# Mutating an antibody Fv against a Thermococcus DUF5655 protein

The target, a DUF5655 domain-containing protein from Thermococcus: MNNTNTPKYGASGYRYLRPLAEEIILKKLERVSTARNSISPFFRENYRTKHLEFVIPFKALTSMEKHVLKEAGYPERLVRGDENAGLAKAFVIDVRAVEATSPELAEAILSAYRRM

The starting Fv, with each chain numbered sequentially: VH: EVQLVESGGGVVQPGGSLRLSCAVSGFTFDNNYMHWVRQAPGKGLDWVSLILFKGILKYYADSVKGRFTISRDSSKNSLYLQMNSLRTEDTALYYCAKLEFDLLYGELSGLDIWGQGTMVTVSS VL: DIQMTQSPSSLSASVGDRVTITCRASQSLDSLDNWYQQKPGKAPKLLIYVASFLQSGVPSRFSGSGSGTDFTLTISSLQPEDFATYYCQQRRLFRVTFGPGTKVDIK

Predicted starting complex, target first:
Amino acid sequence: MNNTNTPKYGASGYRYLRPLAEEIILKKLERVSTARNSISPFFRENYRTKHLEFVIPFKALTSMEKHVLKEAGYPERLVRGDENAGLAKAFVIDVRAVEATSPELAEAILSAYRRM
Amino acid sequence: EVQLVESGGGVVQPGGSLRLSCAVSGFTFDNNYMHWVRQAPGKGLDWVSLILFKGILKYYADSVKGRFTISRDSSKNSLYLQMNSLRTEDTALYYCAKLEFDLLYGELSGLDIWGQGTMVTVSS
Amino acid sequence: DIQMTQSPSSLSASVGDRVTITCRASQSLDSLDNWYQQKPGKAPKLLIYVASFLQSGVPSRFSGSGSGTDFTLTISSLQPEDFATYYCQQRRLFRVTFGPGTKVDIK
Repeated sequence: MNNTNTPKYGASGYRYLRPLAEEIILKKLERVSTARNSISPFFRENYRTKHLEFVIPFKALTSMEKHVLKEAGYPERLVRGDENAGLAKAFVIDVRAVEATSPELAEAILSAYRRM
Repeated sequence: EVQLVESGGGVVQPGGSLRLSCAVSGFTFDNNYMHWVRQAPGKGLDWVSLILFKGILKYYADSVKGRFTISRDSSKNSLYLQMNSLRTEDTALYYCAKLEFDLLYGELSGLDIWGQGTMVTVSS
Repeated sequence: DIQMTQSPSSLSASVGDRVTITCRASQSLDSLDNWYQQKPGKAPKLLIYVASFLQSGVPSRFSGSGSGTDFTLTISSLQPEDFATYYCQQRRLFRVTFGPGTKVDIK
């Protein structure tokens, strides 16, 4: 049996952790909702900082996607999706913080936001 | 069986317009990025544009930005490239290609399926 | 402004030879490196993705390695069907760049 097609990130999956995390975020930008809720990604403005934030609820992610975003260092917070929902875990991506480390990703986030 | 078939190439004068099409069969758009890549006769590969599967995000090489527009129509399983203000340096064979993106296995792939290309000649 | 080079630009080799092609970026972009084979009159074919993983159906004589700014494609024992031009590619999100290509002729 030929093993040339083994999974690419198995034992060394973190070699490309940052690119993989960024691709996950791009996929979620294509799923963004104009409504805040606990099941779809959405944009918000942080009340205190006035920064644009892209919010990805845990319910919008597979276990593998959560693991990758966590290992890549994206912050988790408890957020309220809609006004009647309780708090739920989400990744909260501050566009200003992303600009410092990945200008390309920040531009993708801003482009998606401007098209809403 | 995945297949990409380009069409719409031809001969135009500088300043003219063409619209290329890429008919897609054998997969859904949901998890694929679609690209246009061109190759001038006797030259190397030159990336042109990409569109993400929902069409919200689109990107272009600097050399074509503002003149070319990538789009898709899911109801027709088709990818398009609208080319305006054509220049002689746009003369090339234009390929459509797909990038597979499979997060279940954490795979980041290259352009794994290509069409055969459609020729665009820009000459006076 | 990141430039990519490939070395050599062309080569001739005998069947059975070990062939190494190098791709170099002027600066690391934390990017993915892919390799493509293109035979005359045909569309490119993906050989190697993410620096070292073999695409399905590609013979095991092909291998890729490298990281950062330097990447290599190796053909361990050149075969007559390996006459082609080889391109490296780097991708970071929406920035895609192909190398200029390396033409391999079989003696």

Every structure, and every gain, loss or tie described here, is a computational estimate rather than a measurement.

## 1. Heavy F53Y, heavy K54Q and light D33L

Under heavy F53Y, heavy K54Q and light D33L, predicted affinity moves downward. In the starting design, heavy Phe53 in CDR-H2 lies against target Lys27, Glu30 and Arg31, heavy Lys54 hydrogen-bonds to Glu30 through the backbone, and light Asp33 has no lasting contact. Glutamine removes a positive charge near target Arg31, but the variant cannot be placed reliably, and no single mutation can be blamed.

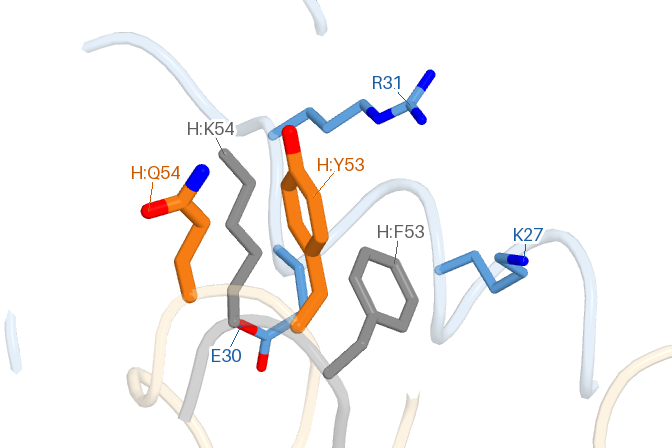
Heavy F53Y and K54Q beside target Lys27, Glu30 and Arg31, with old side chains gray, new ones orange and target residues blue. The close-ups each come from a single predicted structure, whose polar contacts are dashed; some don't hold up in repeat predictions, and the text doesn't count them.

## 2. Heavy Y105L

Heavy Y105L likely disfavors complex formation. Heavy Tyr105 in CDR-H3 only grazes target Tyr9, and the leucine variant's position is uncertain. So faint a contact does not explain the loss.

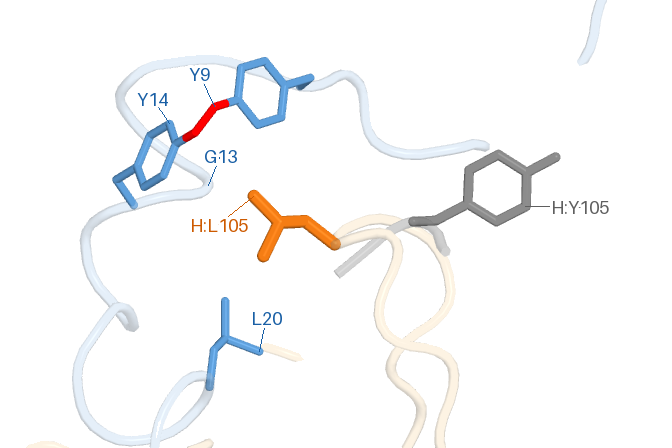
Heavy Y105L with target Tyr9, Gly13, Tyr14 and Leu20.

## 3. Heavy K54S and G106L

The heavy K54S/G106L variant's affinity probably sinks below the running best. Serine lacks the long side chain that heavy Lys54 rests against target Glu30, while leucine adds bulk at heavy Gly106, which has no stable contact. Without a dependable model, their effects cannot be separated.

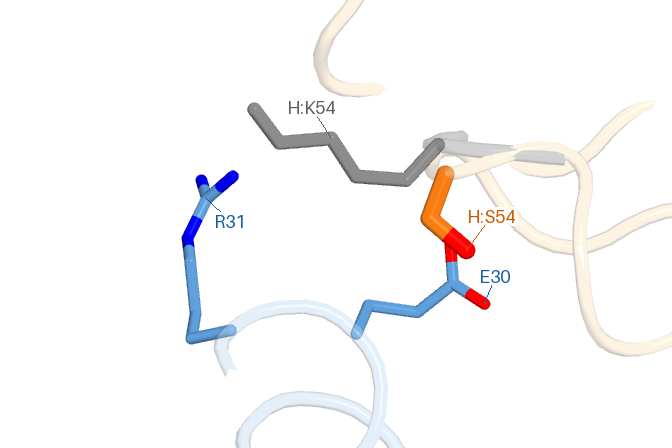
Heavy K54S, overlaid on the earlier pose, with target Glu30 and Arg31.

## 4. Heavy L108K and light F94P

The complex bearing heavy L108K and light F94P is likely looser than with the running best. Heavy Leu108 covers target Pro19, Leu20 and Glu23, and light Phe94 in CDR-L3 meets target Glu104. The new arrangement is unresolved, but a charge on a partly greasy patch or a proline constraining the loop could each be costly.

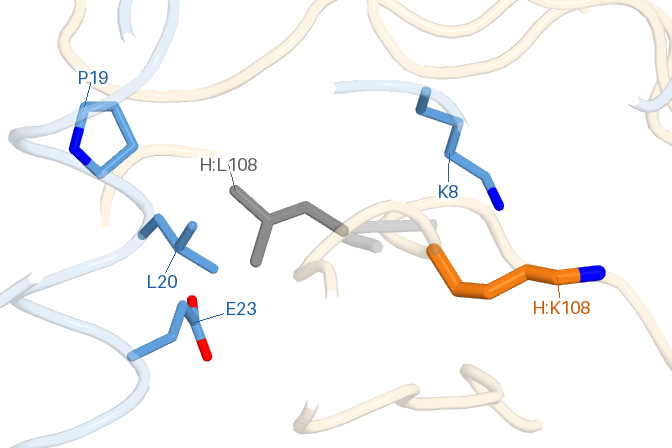
Heavy L108K, overlaid on the earlier pose, with target Lys8, Pro19, Leu20 and Glu23.

## 5. Light R92K and R95G

Carrying light R92K and R95G, the binder is probably weaker than the running best. Light Arg92 forms a salt bridge with target Glu22, despite sitting near target Arg18, and light Arg95 pairs with target Glu104. Lysine keeps the first charge, while glycine removes the second. Weaker pairing with these acids is a plausible cause, though the variant has no trustworthy pose.

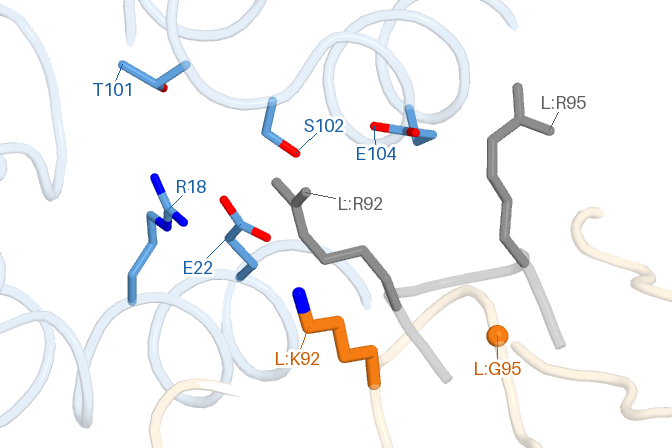
Light R92K and R95G with target Arg18, Glu22, Thr101, Ser102 and Glu104.

## 6. Heavy L103P

Under heavy L103P, computed affinity falls. Heavy Leu103 in CDR-H3 makes a hydrophobic contact with target Ile24. The variant does not settle convincingly on the target, perhaps because proline has less reach and restricts the backbone.

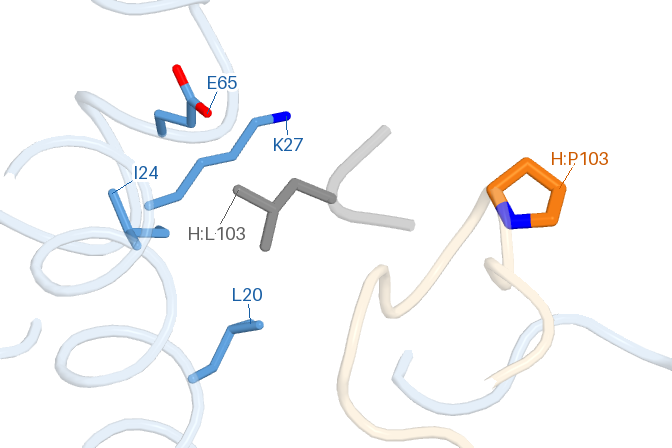
Heavy L103P, overlaid on the earlier pose, with target Leu20, Ile24, Lys27 and Glu65.

## 7. Heavy L52G, F53Y and L108I

Together, heavy L52G, F53Y and L108I likely disfavor complex formation. Glycine deletes the side chain that heavy Leu52 presses against target Leu26 and Glu30. The other two mutations are milder but also alter contact residues. With no reliable structure, the cause stays open, and the starting design remains the running best.

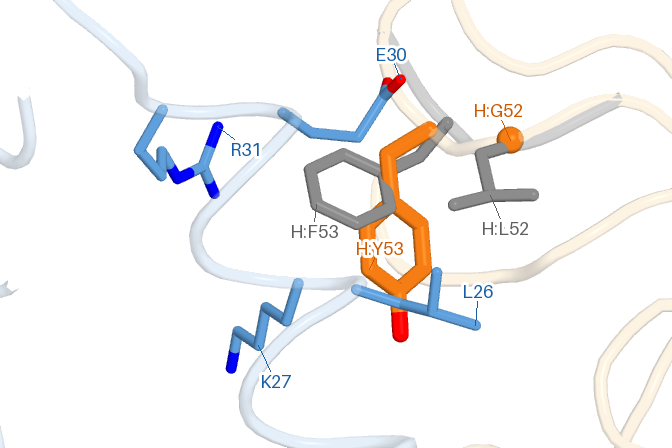
Heavy F53Y and L52G, overlaid on the earlier pose, with target Leu26, Lys27, Glu30 and Arg31.

## 8. Heavy N31D and Y33K

The heavy N31D/Y33K variant's affinity probably rises above the running best. In CDR-H1, heavy Tyr33's hydrogen bond to target Glu23 becomes a salt bridge from Lys33. Heavy Asn31 donated or accepted a hydrogen bond at target Lys27, whereas Asp31 just brushes target Arg31. Better charge matching may help, but the pose also shifts and rearranges the CDR-H2 contacts, so the credit belongs to the pair. Both mutations carry forward.

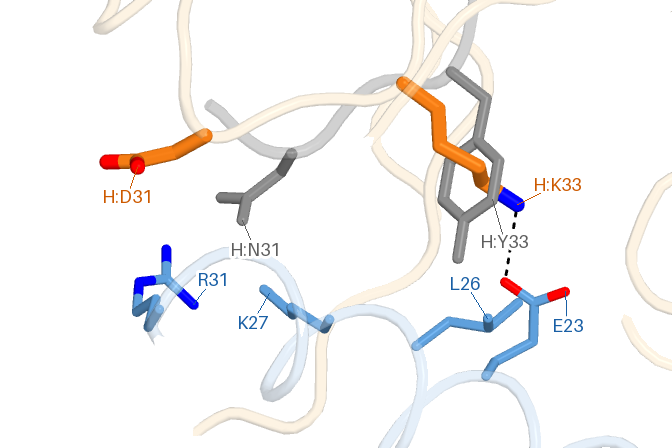
Heavy Y33K and N31D with target Glu23, Leu26, Lys27 and Arg31.

## 9. Heavy G106L

The complex bearing heavy G106L is likely no different in strength from the running best. Heavy Gly106 now makes a backbone hydrogen bond to target Thr6, which leucine exchanges for a glancing contact. The added bulk appears to find little to grip, and the mutation is not kept.

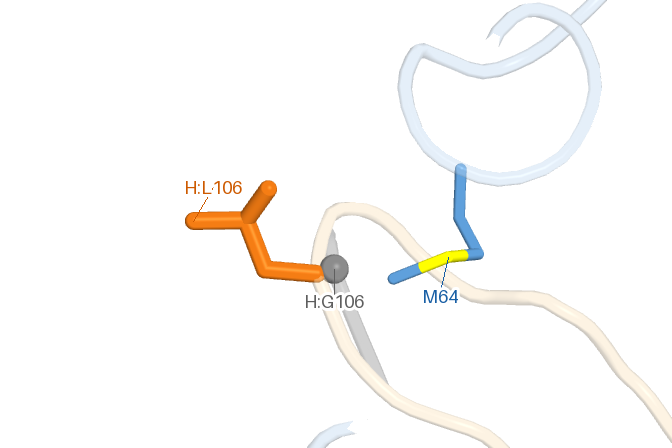
Heavy G106L with target Met64.

## 10. Heavy I56F, L57D and L103F

Carrying heavy I56F, L57D and L103F, the binder is probably stronger than the running best. Heavy Phe56 rests against target Arg115, as isoleucine did. Heavy Leu57 touched target Ala108, while Asp57 makes a salt bridge with Arg115 and a hydrogen bond to target Ser111. Heavy Phe103 keeps leucine's side-chain contacts with target Ile24, Met64 and Glu65 and also reaches Val68.

The new charge pair and fuller hydrophobic contact plausibly outweigh the loss of a salt bridge between heavy Asp102 and target Lys27. No mutation is isolated, and all three join the running best.

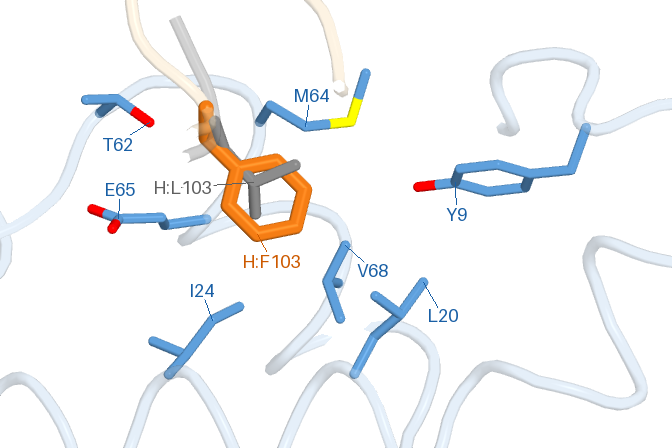
Heavy L103F with target Tyr9, Leu20, Ile24, Thr62, Met64, Glu65 and Val68.

## 11. Heavy D31N and F53A

Under heavy D31N and F53A, predicted affinity hardly moves. Asparagine gives up heavy Asp31's current salt bridge with target Arg31, but also removes a negative charge near target Glu30. Heavy Ala53 keeps the Glu30 contact while losing target Leu26 and Lys27. Gains elsewhere, including a salt bridge from light Arg92 to target Glu22, may compensate. Neither mutation is kept.

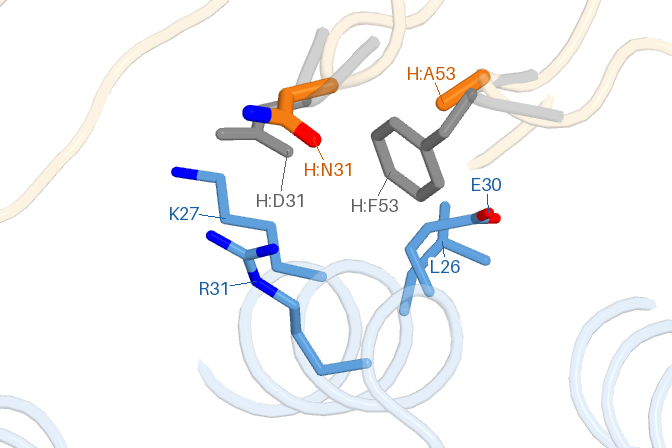
Heavy F53A and D31N with target Leu26, Lys27, Glu30 and Arg31.

## 12. Light S31F

Light S31F likely disfavors complex formation by a wide margin. Light Ser31 in CDR-L1 skims target Tyr16 and Pro19, and with phenylalanine there is no credible docked structure. The ring may be too large for this spot.

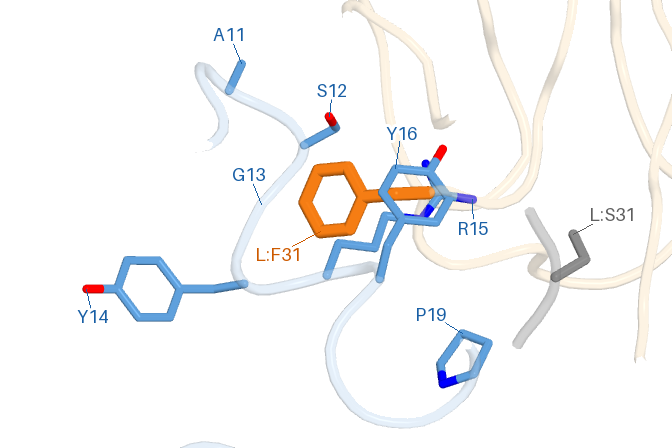
Light S31F, overlaid on the earlier pose, with target residues Ala11 through Tyr16 and Pro19.

## 13. Light S31I

The light S31I variant's affinity probably drops below the running best. Isoleucine touches target Tyr16 and Pro19 as lightly as serine does, but its neighbors, light Leu32 and Asp33, lose their packing against Tyr16. This suggests that bulk here disturbs the loop's fit.

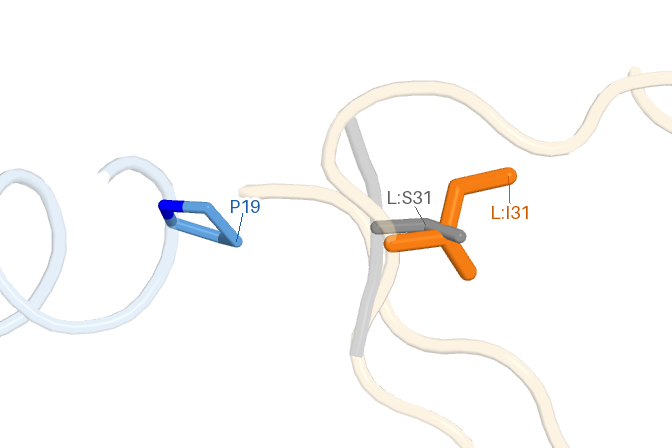
Light S31I with target Pro19.

## 14. Heavy G106L

The complex bearing heavy G106L is likely tighter than with the running best. Here heavy Gly106 only grazes target Met64, so it has no Thr6 hydrogen bond to give up, unlike in design 9. Leucine itself makes just faint contacts with target Asn3, Thr6 and Met64.

The benefit seems indirect. Heavy Phe103 reaches target Leu20, heavy Tyr105 gains a backbone-to-backbone hydrogen bond with Met64, and heavy Leu52 regains target Glu30, although heavy Asp57 loses its bond to target Ser111. In this background, G106L is kept.

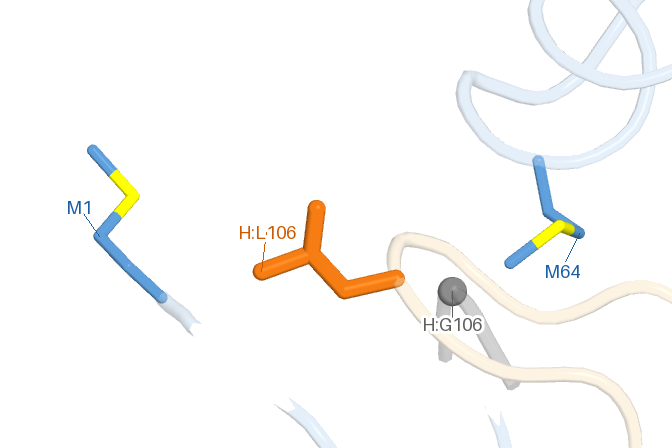
Heavy G106L with target Met1 and Met64.

## 15. Light F94N

Carrying light F94N, the binder is probably much weaker than the running best. Light Phe94 lies across target Leu26 and Glu104, whereas the smaller, polar asparagine holds no lasting contact. The pose shifts, and heavy Leu52 also loses Leu26, suggesting that the ring helps seat both chains.

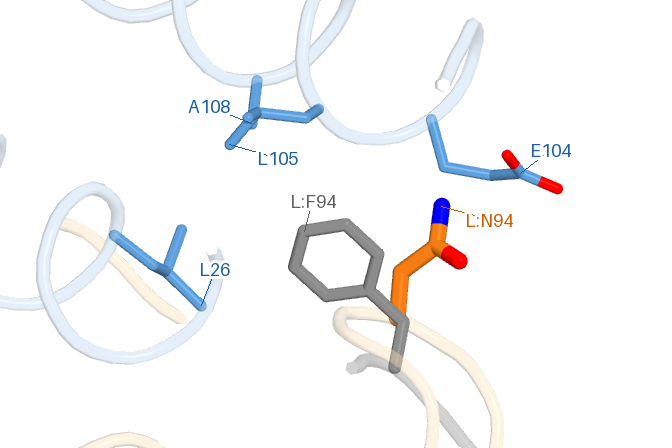
Light F94N with target Leu26, Glu104, Leu105 and Ala108.

## 16. Light L32T and D33I

Under light L32T and D33I, predicted affinity falls sharply. Light Leu32 covers target Tyr16, Pro19 and Leu20, but threonine retains only Pro19. Light Asp33 now forms a salt bridge with target Arg15 and a hydrogen bond to Tyr16, and isoleucine can make neither. Either loss could matter, as could the two backbone hydrogen bonds that CDR-H3 loses.

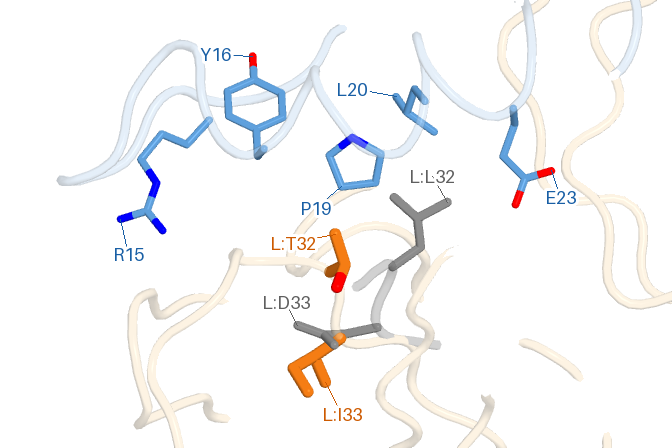
Light L32T and D33I with target Arg15, Tyr16, Pro19, Leu20 and Glu23.

## 17. Heavy D31W and light S31D

Heavy D31W and light S31D likely disfavor complex formation strongly. Tryptophan cannot keep heavy Asp31's salt bridge with target Arg31. Aspartate adds size and charge where light Ser31 skims target Arg15, Tyr16 and Pro19. The variant cannot be positioned reliably, so each mutation's share is unknown.

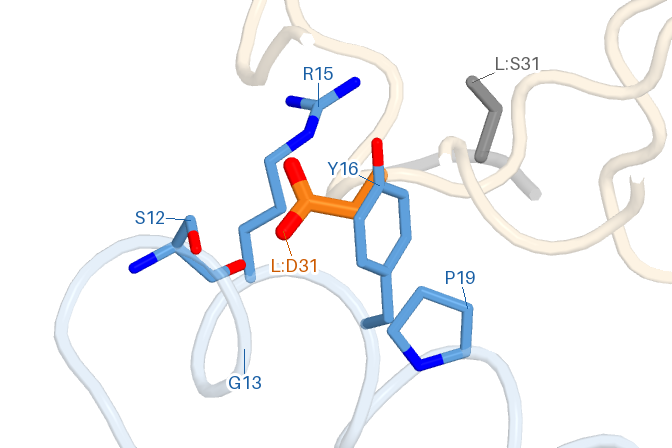
Light S31D, overlaid on the earlier pose, with target Ser12, Gly13, Arg15, Tyr16 and Pro19.

## The final design

Design 14 is the overall best, carrying heavy N31D, Y33K, I56F, L57D, L103F and G106L. It is predicted to bind far better than the start, with moderate confidence in the modelled interface.

Its sequence: VH: EVQLVESGGGVVQPGGSLRLSCAVSGFTFDDNKMHWVRQAPGKGLDWVSLILFKGFDKYYADSVKGRFTISRDSSKNSLYLQMNSLRTEDTALYYCAKLEFDFLYLELSGLDIWGQGTMVTVSS VL: DIQMTQSPSSLSASVGDRVTITCRASQSLDSLDNWYQQKPGKAPKLLIYVASFLQSGVPSRFSGSGSGTDFTLTISSLQPEDFATYYCQQRRLFRVTFGPGTKVDIK

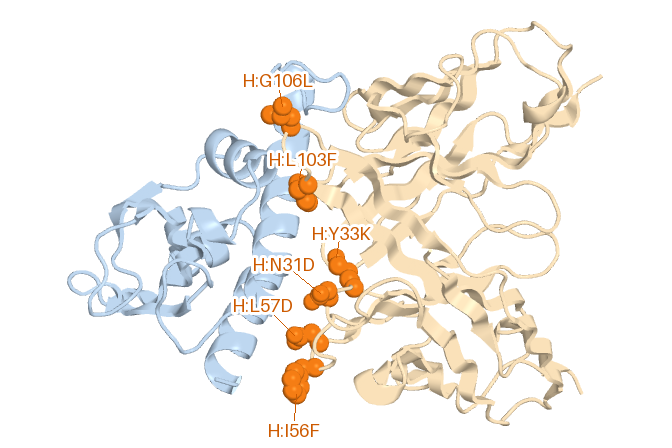
The final complex, with the target pale blue, the binder pale orange and side chains that differ from the start as orange spheres.

## What this target wants

The predictions favor opposite charges facing the target's charged helices: heavy Lys33 at target Glu23, heavy Asp57 at Arg115, light Asp33 at Arg15 and light Asp30 at Arg18. These pairings were never tested singly. Heavy Asp31 pairs with target Arg31 but looks more negotiable, as does the ring of heavy Phe53.

They also favor substantial hydrophobic side chains on the nonpolar patches. Heavy Phe103 covers target Leu20, Ile24 and Met64, heavy Leu108 meets Pro7 and Leu20, and light Leu32 covers Tyr16, Pro19 and Leu20. Heavy Leu52, light Leu93 and light Phe94 gather around target Leu26. Heavy Tyr105 is worth keeping, while leucine at heavy 106 helps only in the later background.

The predictions argue against proline at heavy 103, trading light Phe94 for a small polar residue, and stripping light Leu32 and Asp33 of their contacts together. Light 31 appears best left as a small serine, since every design with a larger residue there fares worse.